The surface that the nanobody covered on its target, a surface antigen, was mostly helical, with exposed leucines lying among charged and polar side chains.

Target sequence: MTNPNLTNTNNQTSRVNIDPNDHWRSSYATRPYYQEASLDTPDLDYDRDFSKAYELGSRARAEHDRNTQFEDVEGNLKESWEELKAESRLKWEQAKQAIKDAWDRI

Starting nanobody sequence: QVQLQESGGGLVQAGGSLRLSCAASGRTSTIRKVAWFRQTPGKEREFVAAIILRYGITLYADSVKGRLTISRGNAKNTVSLQMNVLKPDDTAVYYCAAKTRESGDRYAYWGQGTQVTVSS

Backbone model:
Amino acid sequence: MTNPNLTNTNNQTSRVNIDPNDHWRSSYATRPYYQEASLDTPDLDYDRDFSKAYELGSRARAEHDRNTQFEDVEGNLKESWEELKAESRLKWEQAKQAIKDAWDRI
Amino acid sequence: QVQLQESGGGLVQAGGSLRLSCAASGRTSTIRKVAWFRQTPGKEREFVAAIILRYGITLYADSVKGRLTISRGNAKNTVSLQMNVLKPDDTAVYYCAAKTRESGDRYAYWGQGTQVTVSS
């Protein structure tokens, strides 16, 4: 039997594949911080502005045990956001809420 | 104080795959972000992909999304670039580069590069 040749499995064969975009792409516009951010930026886009915030929150949750509070890692998340935000137009306080949403969901 | 070494380059037919590796040595605990860049003769270096090592978040240039995947490697202090469905336009020298806590916003450390050649 041939090996899978082009799958996107990570380096570890048993790792959970985490893709928060399946959930948040359909629901992000329902969140209070979306409305608030829309006042600053009328043409918000999921892929440009939000997707990396949700990915960051989900991955951070997965790396910490259930006893770790969001406030314990908020500084680390802010530093990571500054490296990752690229084209996002969210201010930190707006991005933080999206990050926390994803952190809380897992 | 950080050294980077690329490996895995070579010649491959269009549609094929290669896996590049970037091995870091020295003060590796200070590394915050690793990126791949590529350069063809006569052009500026082009960003390809990056991984932010805290939490493993990845970034990609639009030209490579869906075909190239950056990840932490299996070996300690390595980062990999899996390159699938390669096109002749992907032919370039590929460099890995690193930002550390001390380097601020710049990529202070660079490997020597590895050649990837995609034949049509």

Nanobody residues are numbered sequentially along the chain, without an antibody numbering scheme. All structures and binding effects described here were computed, and none was measured experimentally.

In the starting model, CDR2 residues I52, Y55, I57 and L59 covered a patch that included target L56, A60, L77 and L84. Nearby, nanobody R32, K33 and K99 formed salt bridges with target E83. Each variant carried one swap and was compared with the parent, meaning the best design up to that point.

## Variant 1: I57T

The CDR2 swap I57T was predicted to weaken binding greatly. Isoleucine had rested against target E55, L56, R59 and L84, whereas the threonine variant could not be placed reliably on the target. Threonine is shorter and carries a hydroxyl, so it probably made a poor partner for the leucines. The parent was retained.

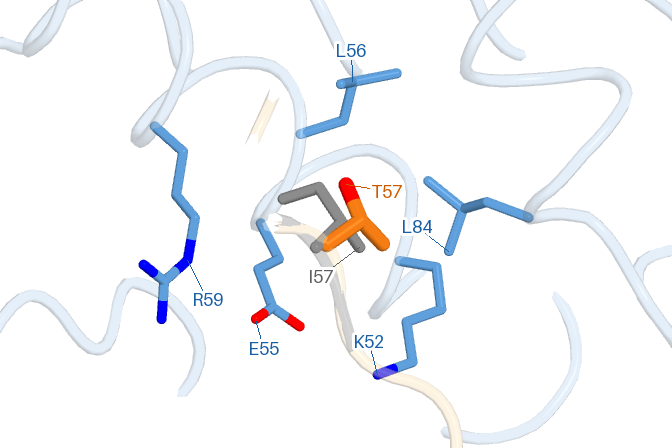
I57T laid onto the parent's pose, with the old side chain in gray, the new one in orange, and target K52, E55, L56, R59 and L84 in blue. Each close-up shows one of several predicted models, with close polar atoms joined by dashes; only those that persist from model to model count as bonds in the text.

## Variant 2: L59F

With L59F, also in CDR2, predicted binding was essentially unchanged. Phenylalanine lay against target K52 and L84 just as leucine had, suggesting room for a larger hydrophobic group but no advantage in it. Elsewhere, nanobody R32 gained a salt bridge to target E79, while K33 and K99 lost theirs to E83. The swap was not kept.

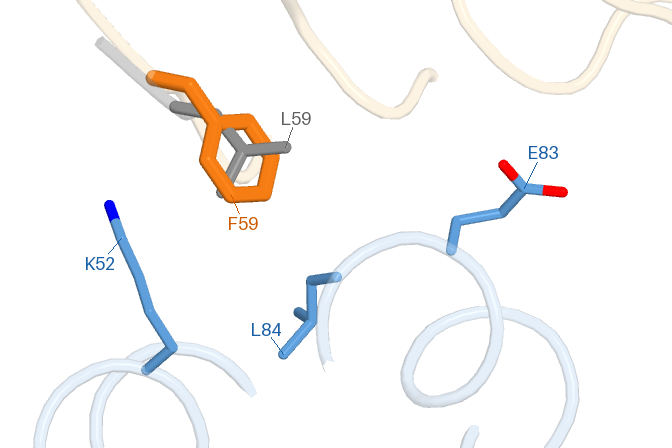
L59F beside target K52, E83 and L84.

## Variant 3: I52V

Shortening CDR2 residue 52 through I52V was predicted to boost binding. Valine kept isoleucine's contacts with target E83 and L84, but the nanobody shifted. Its Y55 gained a backbone hydrogen bond with target R59, while its R54 and framework R72 lost salt bridges to target E79 and E63, respectively. The smaller side chain may have let the loop settle more comfortably, outweighing those losses. This variant became the parent.

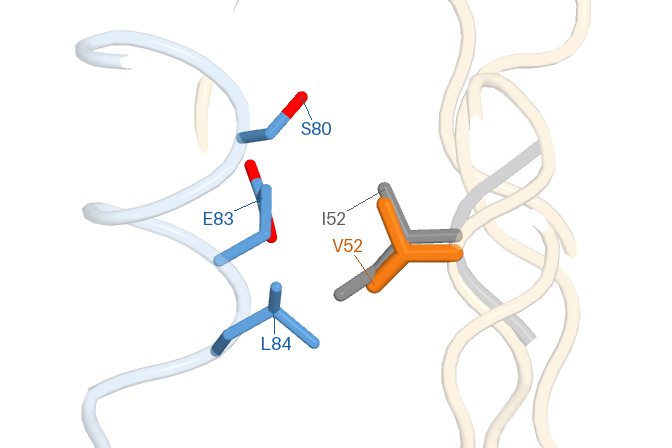
I52V near target S80, E83 and L84.

## Variant 4: Y55F

The CDR2 variant Y55F was predicted to bind far more weakly. Tyrosine had contacted target L56, R59, A60, E63, H64 and L77 and formed a hydrogen bond with H64. Phenylalanine kept much of this packing and the backbone bond to R59, and it touched S80, but it lost H64 entirely. Nanobody R54 also left target N76 and paired with E63. Since the swap removed only a hydroxyl, that group appeared important for anchoring the ring. The parent stood.

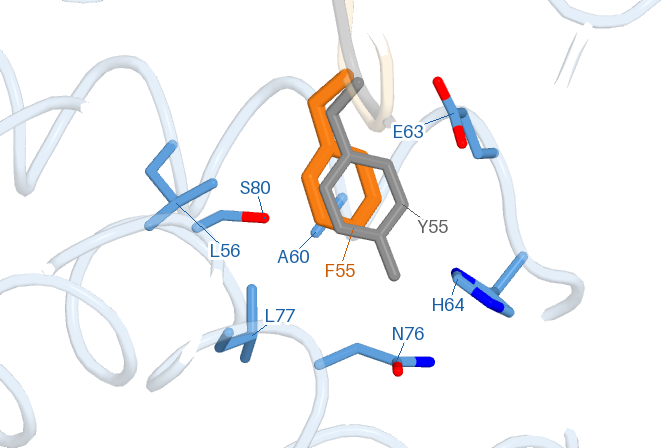
Y55F, with the parent laid onto the new pose, among target L56, A60, E63, H64, L77 and S80.

## Variant 5: Y55V

Predicted binding was sharply reduced by Y55V, and the swap was discarded. No dependable arrangement of the complex emerged. A short, branched valine presumably could neither span the space between target L56 and L77 nor replace the hydrogen bond to H64.

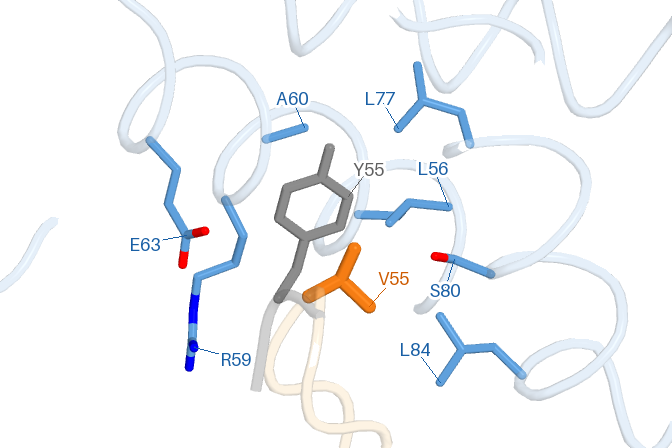
Y55V laid onto the parent's pose, near target L56, R59, A60, E63 and L77.

## Variant 6: Y55N

Y55N was predicted to diminish binding severely and was not adopted. The position of the nanobody became uncertain. Asparagine can form hydrogen bonds, but it probably fell short of target H64 and offered little nonpolar surface to L56 and L77.

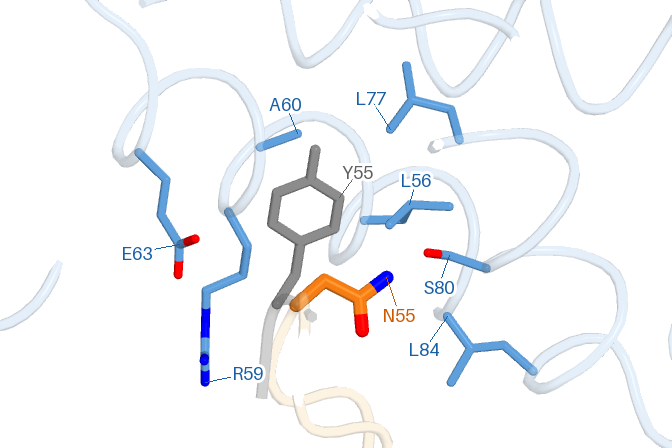
Y55N superposed on the parent's pose, with target L56, A60, E63, L77 and S80.

## Variant 7: Y55W

The Y55W variant was predicted to bind more weakly, though the drop was smaller than for the preceding swaps here. In a shifted pose, tryptophan retained target L56, R59, A60 and E63, lost H64 and L77, and formed a hydrogen bond with S80. Nanobody K33 stopped packing against target E83, and R54 exchanged its N76 contact for a salt bridge with E63. A large ring bearing a hydrogen-bond donor seemed to be a partial substitute for tyrosine, which stayed in the parent.

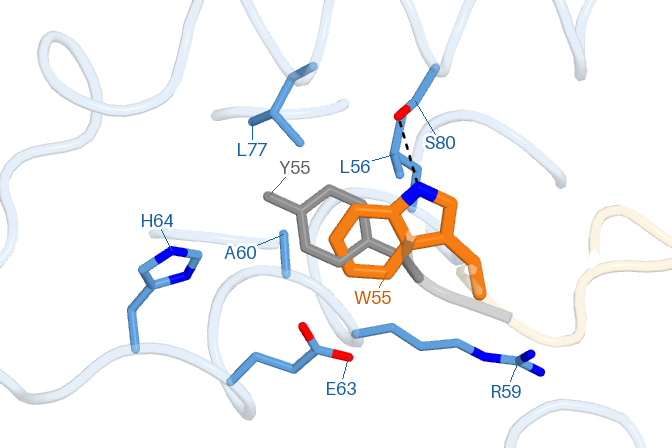
Y55W among target L56, R59, A60, E63, H64, L77 and S80.

## Variant 8: Y55H

For Y55H, predicted binding was greatly reduced. The model gave no trustworthy placement from which to read new contacts. Histidine is aromatic and can donate a hydrogen bond, but its smaller, more polar ring probably could not both cover the target leucines and reach H64. Tyrosine was retained.

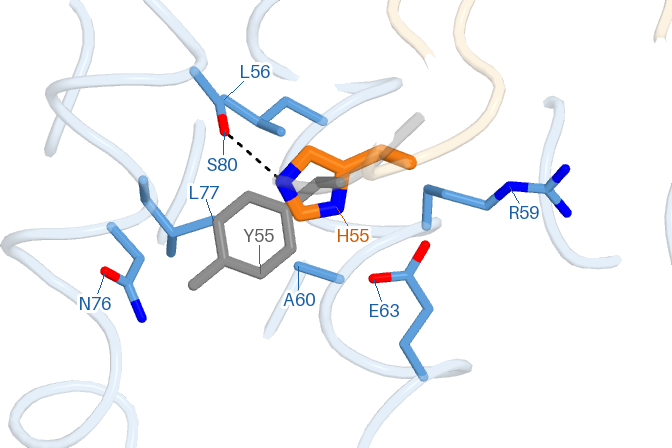
Y55H with target L56, R59, A60, E63, N76, L77 and S80.

## Variant 9: Y55M

Y55M was predicted to weaken binding drastically, leaving the parent in place. The complex had no well-defined geometry. Methionine could in principle suit target L56 and L77, but it lacks both a rigid, flat ring and a hydroxyl, suggesting that hydrophobicity alone was insufficient.

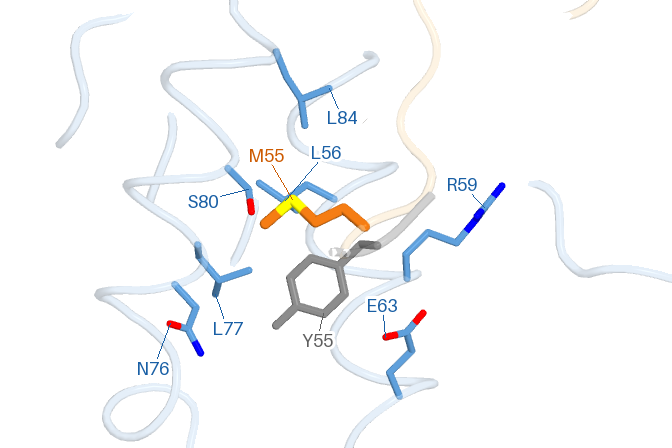
Y55M laid onto the parent's pose, beside target L56, R59, E63, L77 and L84.

## Variant 10: Y55Q

The Y55Q variant was predicted to bind much more weakly and was set aside. It could not be docked with any certainty. Glutamine extends a polar group further than asparagine does, yet its flexible chain probably could not reproduce the ring's broad contact with target L56, A60 and L77.

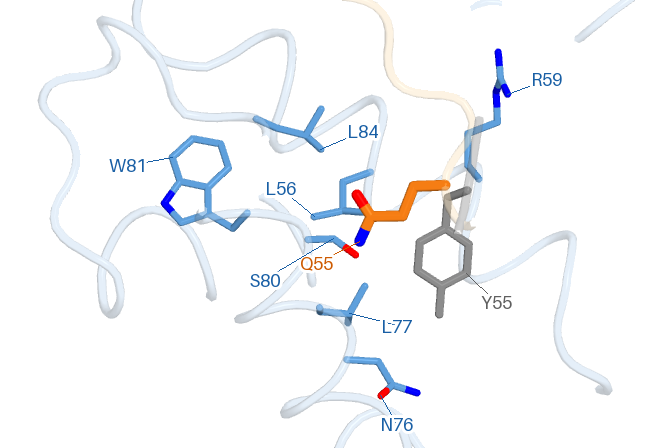
Y55Q overlaid on the parent's pose, near target L56, R59, N76, L77 and S80.

## Variant 11: I57T

I57T, now made in the parent carrying V52, was predicted to diminish binding greatly. Isoleucine's contacts with target E55, L56, R59 and L84 again gave way to an unresolved pose. The repeat suggested that a small polar residue suited this site poorly in either background, and the swap was dropped.

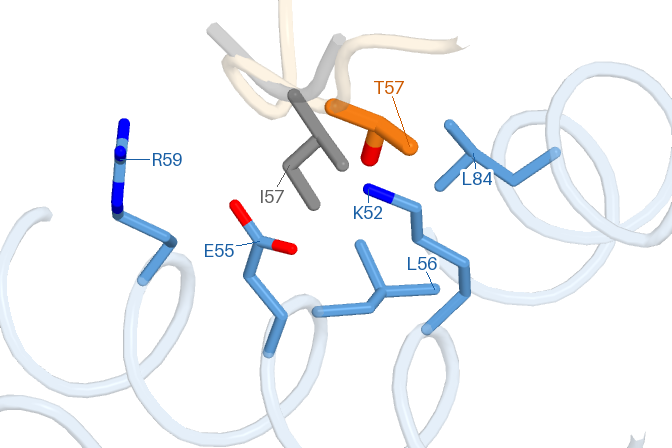
I57T laid onto the parent's pose, facing target K52, E55, L56, R59 and L84.

## Variant 12: K33T

Predicted binding was reduced by the CDR1 swap K33T. Lysine had engaged target E83 through packing, a salt bridge and a hydrogen bond to its backbone. Threonine kept only a hydrogen bond to that residue, and the nanobody moved. The loss of lysine's reach, its charge or both may have been responsible. K33 was retained.

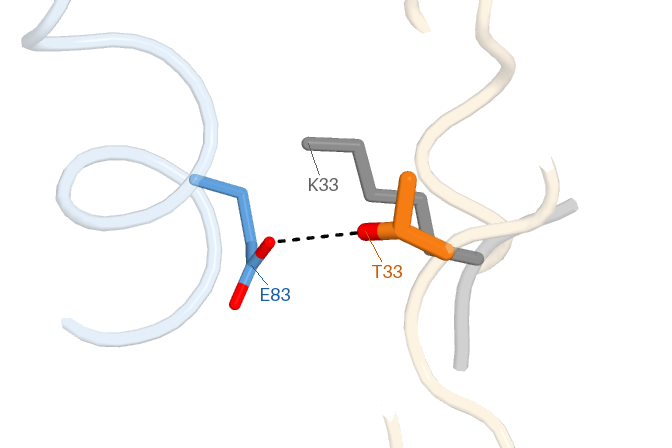
K33T next to target E83.

## Variant 13: V52Y

V52Y was predicted to weaken binding substantially. Valine had sat against target E83 and L84, whereas no credible pose was found with tyrosine. Together with the gain from trimming isoleucine, this suggested a confined site that a bulky ring would overfill. The parent kept V52.

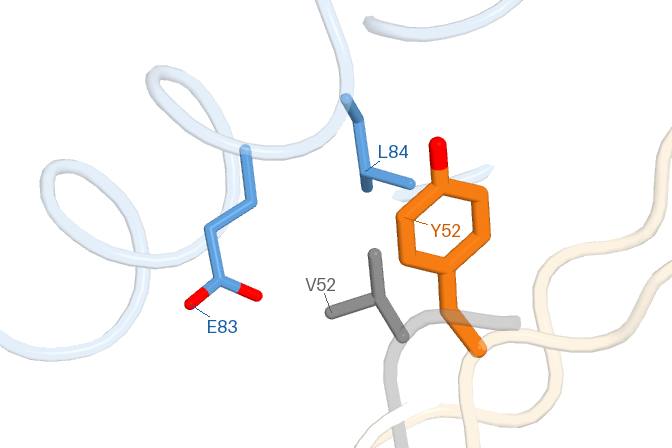
V52Y beside target E83 and L84.

## Variant 14: I57M

With I57M, predicted binding was improved. Methionine preserved the contacts with target E55, L56, R59 and L84 and extended to target K52, although nanobody Y55 lost its packing and backbone bond with R59. Unlike threonine, a long, flexible, nonpolar chain could plausibly follow both the leucines and the aliphatic stems of the charged residues around them. The variant became the parent, carrying V52 and M57.

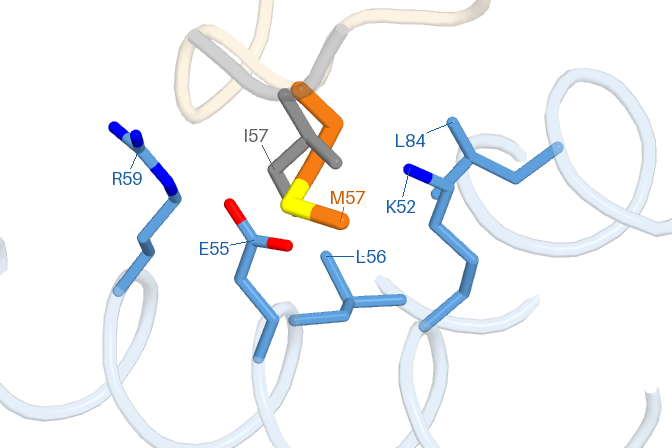
I57M against target K52, E55, L56, R59 and L84.

## Variant 15: K99W

The CDR3 swap K99W was predicted to strengthen binding. Lysine's salt bridge with target E83 was replaced by tryptophan packing against the same residue, and the pose shifted. Nanobody R32 gained packing on E83 and R101 formed a salt bridge with target E79, while K33 lost its packing and salt bridge with E83. Exposed ion pairs often contribute little because water competes for the charges, so covering the glutamate's stem may have been worth more, although the rearrangement could also have contributed. W99 was carried into the new parent.

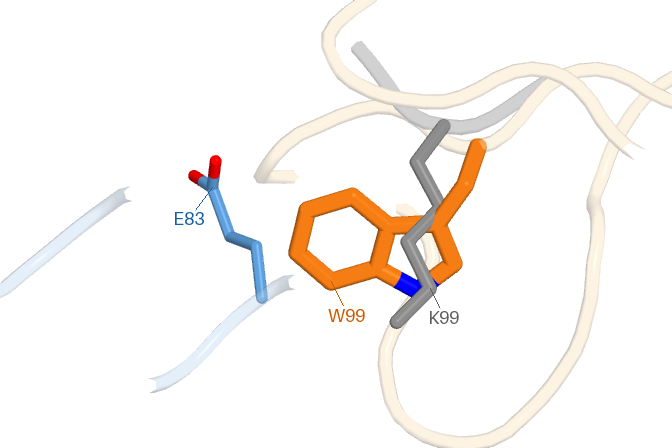
K99W alongside target E83.

## Variant 16: Y55L

Y55L was predicted to diminish binding sharply. In this parent, tyrosine contacted target L56, A60, E63, H64, N76 and L77 and still formed its hydrogen bond with H64. The leucine variant had no reliable placement, consistent with a need for both a ring and a polar tip. It was not kept.

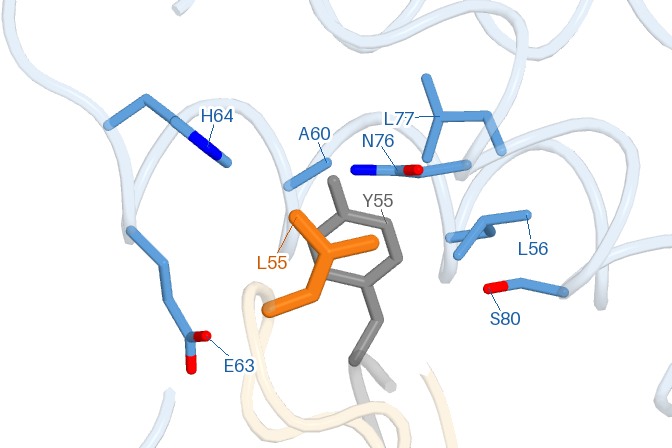
Y55L among target L56, A60, E63, H64, N76, L77 and S80.

## Variant 17: R54M

The CDR2 swap R54M left predicted binding about the same. Methionine lay against target N76 as arginine had and added a backbone hydrogen bond with target S80. Arginine had no salt bridge in this parent, which may explain why its charge was dispensable. The parent was retained.

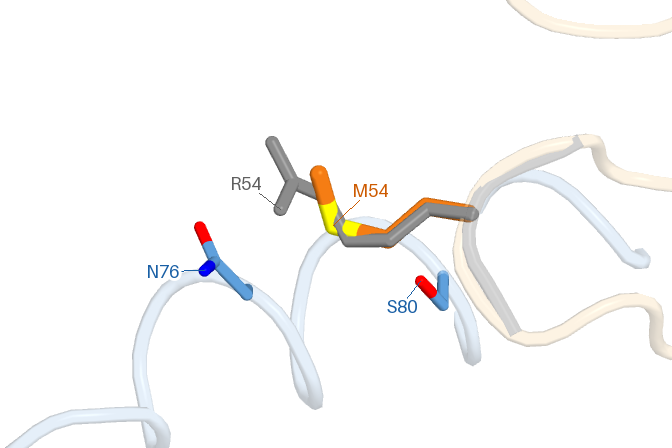
R54M near target N76 and S80.

## The resulting design and the target's preferences

The best design combined I52V, I57M and K99W. It had a confidently modelled interface and was predicted to bind far more tightly than the starting nanobody.

Final sequence: QVQLQESGGGLVQAGGSLRLSCAASGRTSTIRKVAWFRQTPGKEREFVAAIVLRYGMTLYADSVKGRLTISRGNAKNTVSLQMNVLKPDDTAVYYCAAWTRESGDRYAYWGQGTQVTVSS

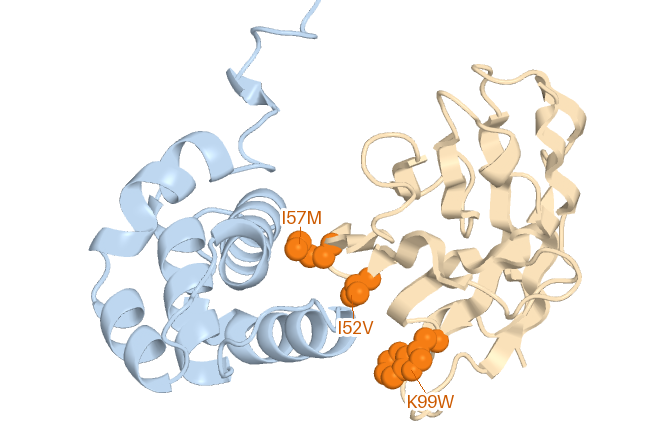
The whole final complex, with the target in pale blue, the nanobody in pale orange, and side chains that differ from the start as orange spheres.

The predictions favored a closely fitted CDR2 over the target's leucine patch. Nanobody position 55 called for tyrosine, with its ring against target L56, A60 and L77 and a hydrogen bond to H64, and every replacement tried was predicted to weaken binding. Position 57 did best with a long, flexible, nonpolar side chain running from target K52 to L84, and position 52 with a small hydrophobic one against E83 and L84. Positions 54 and 59 each tolerated the one substitution tried, without benefit.

Around target E79 and E83, the predictions favored tryptophan at nanobody position 99 and lysine at 33, which kept its hydrogen bond to the E83 backbone, with R32 and R101 supplying salt bridges. They argued against replacing Y55, introducing threonine at 33 or 57, or crowding position 52 with a large ring. Preserving every salt bridge appeared less important than shape and packing, since some were lost as predicted binding improved.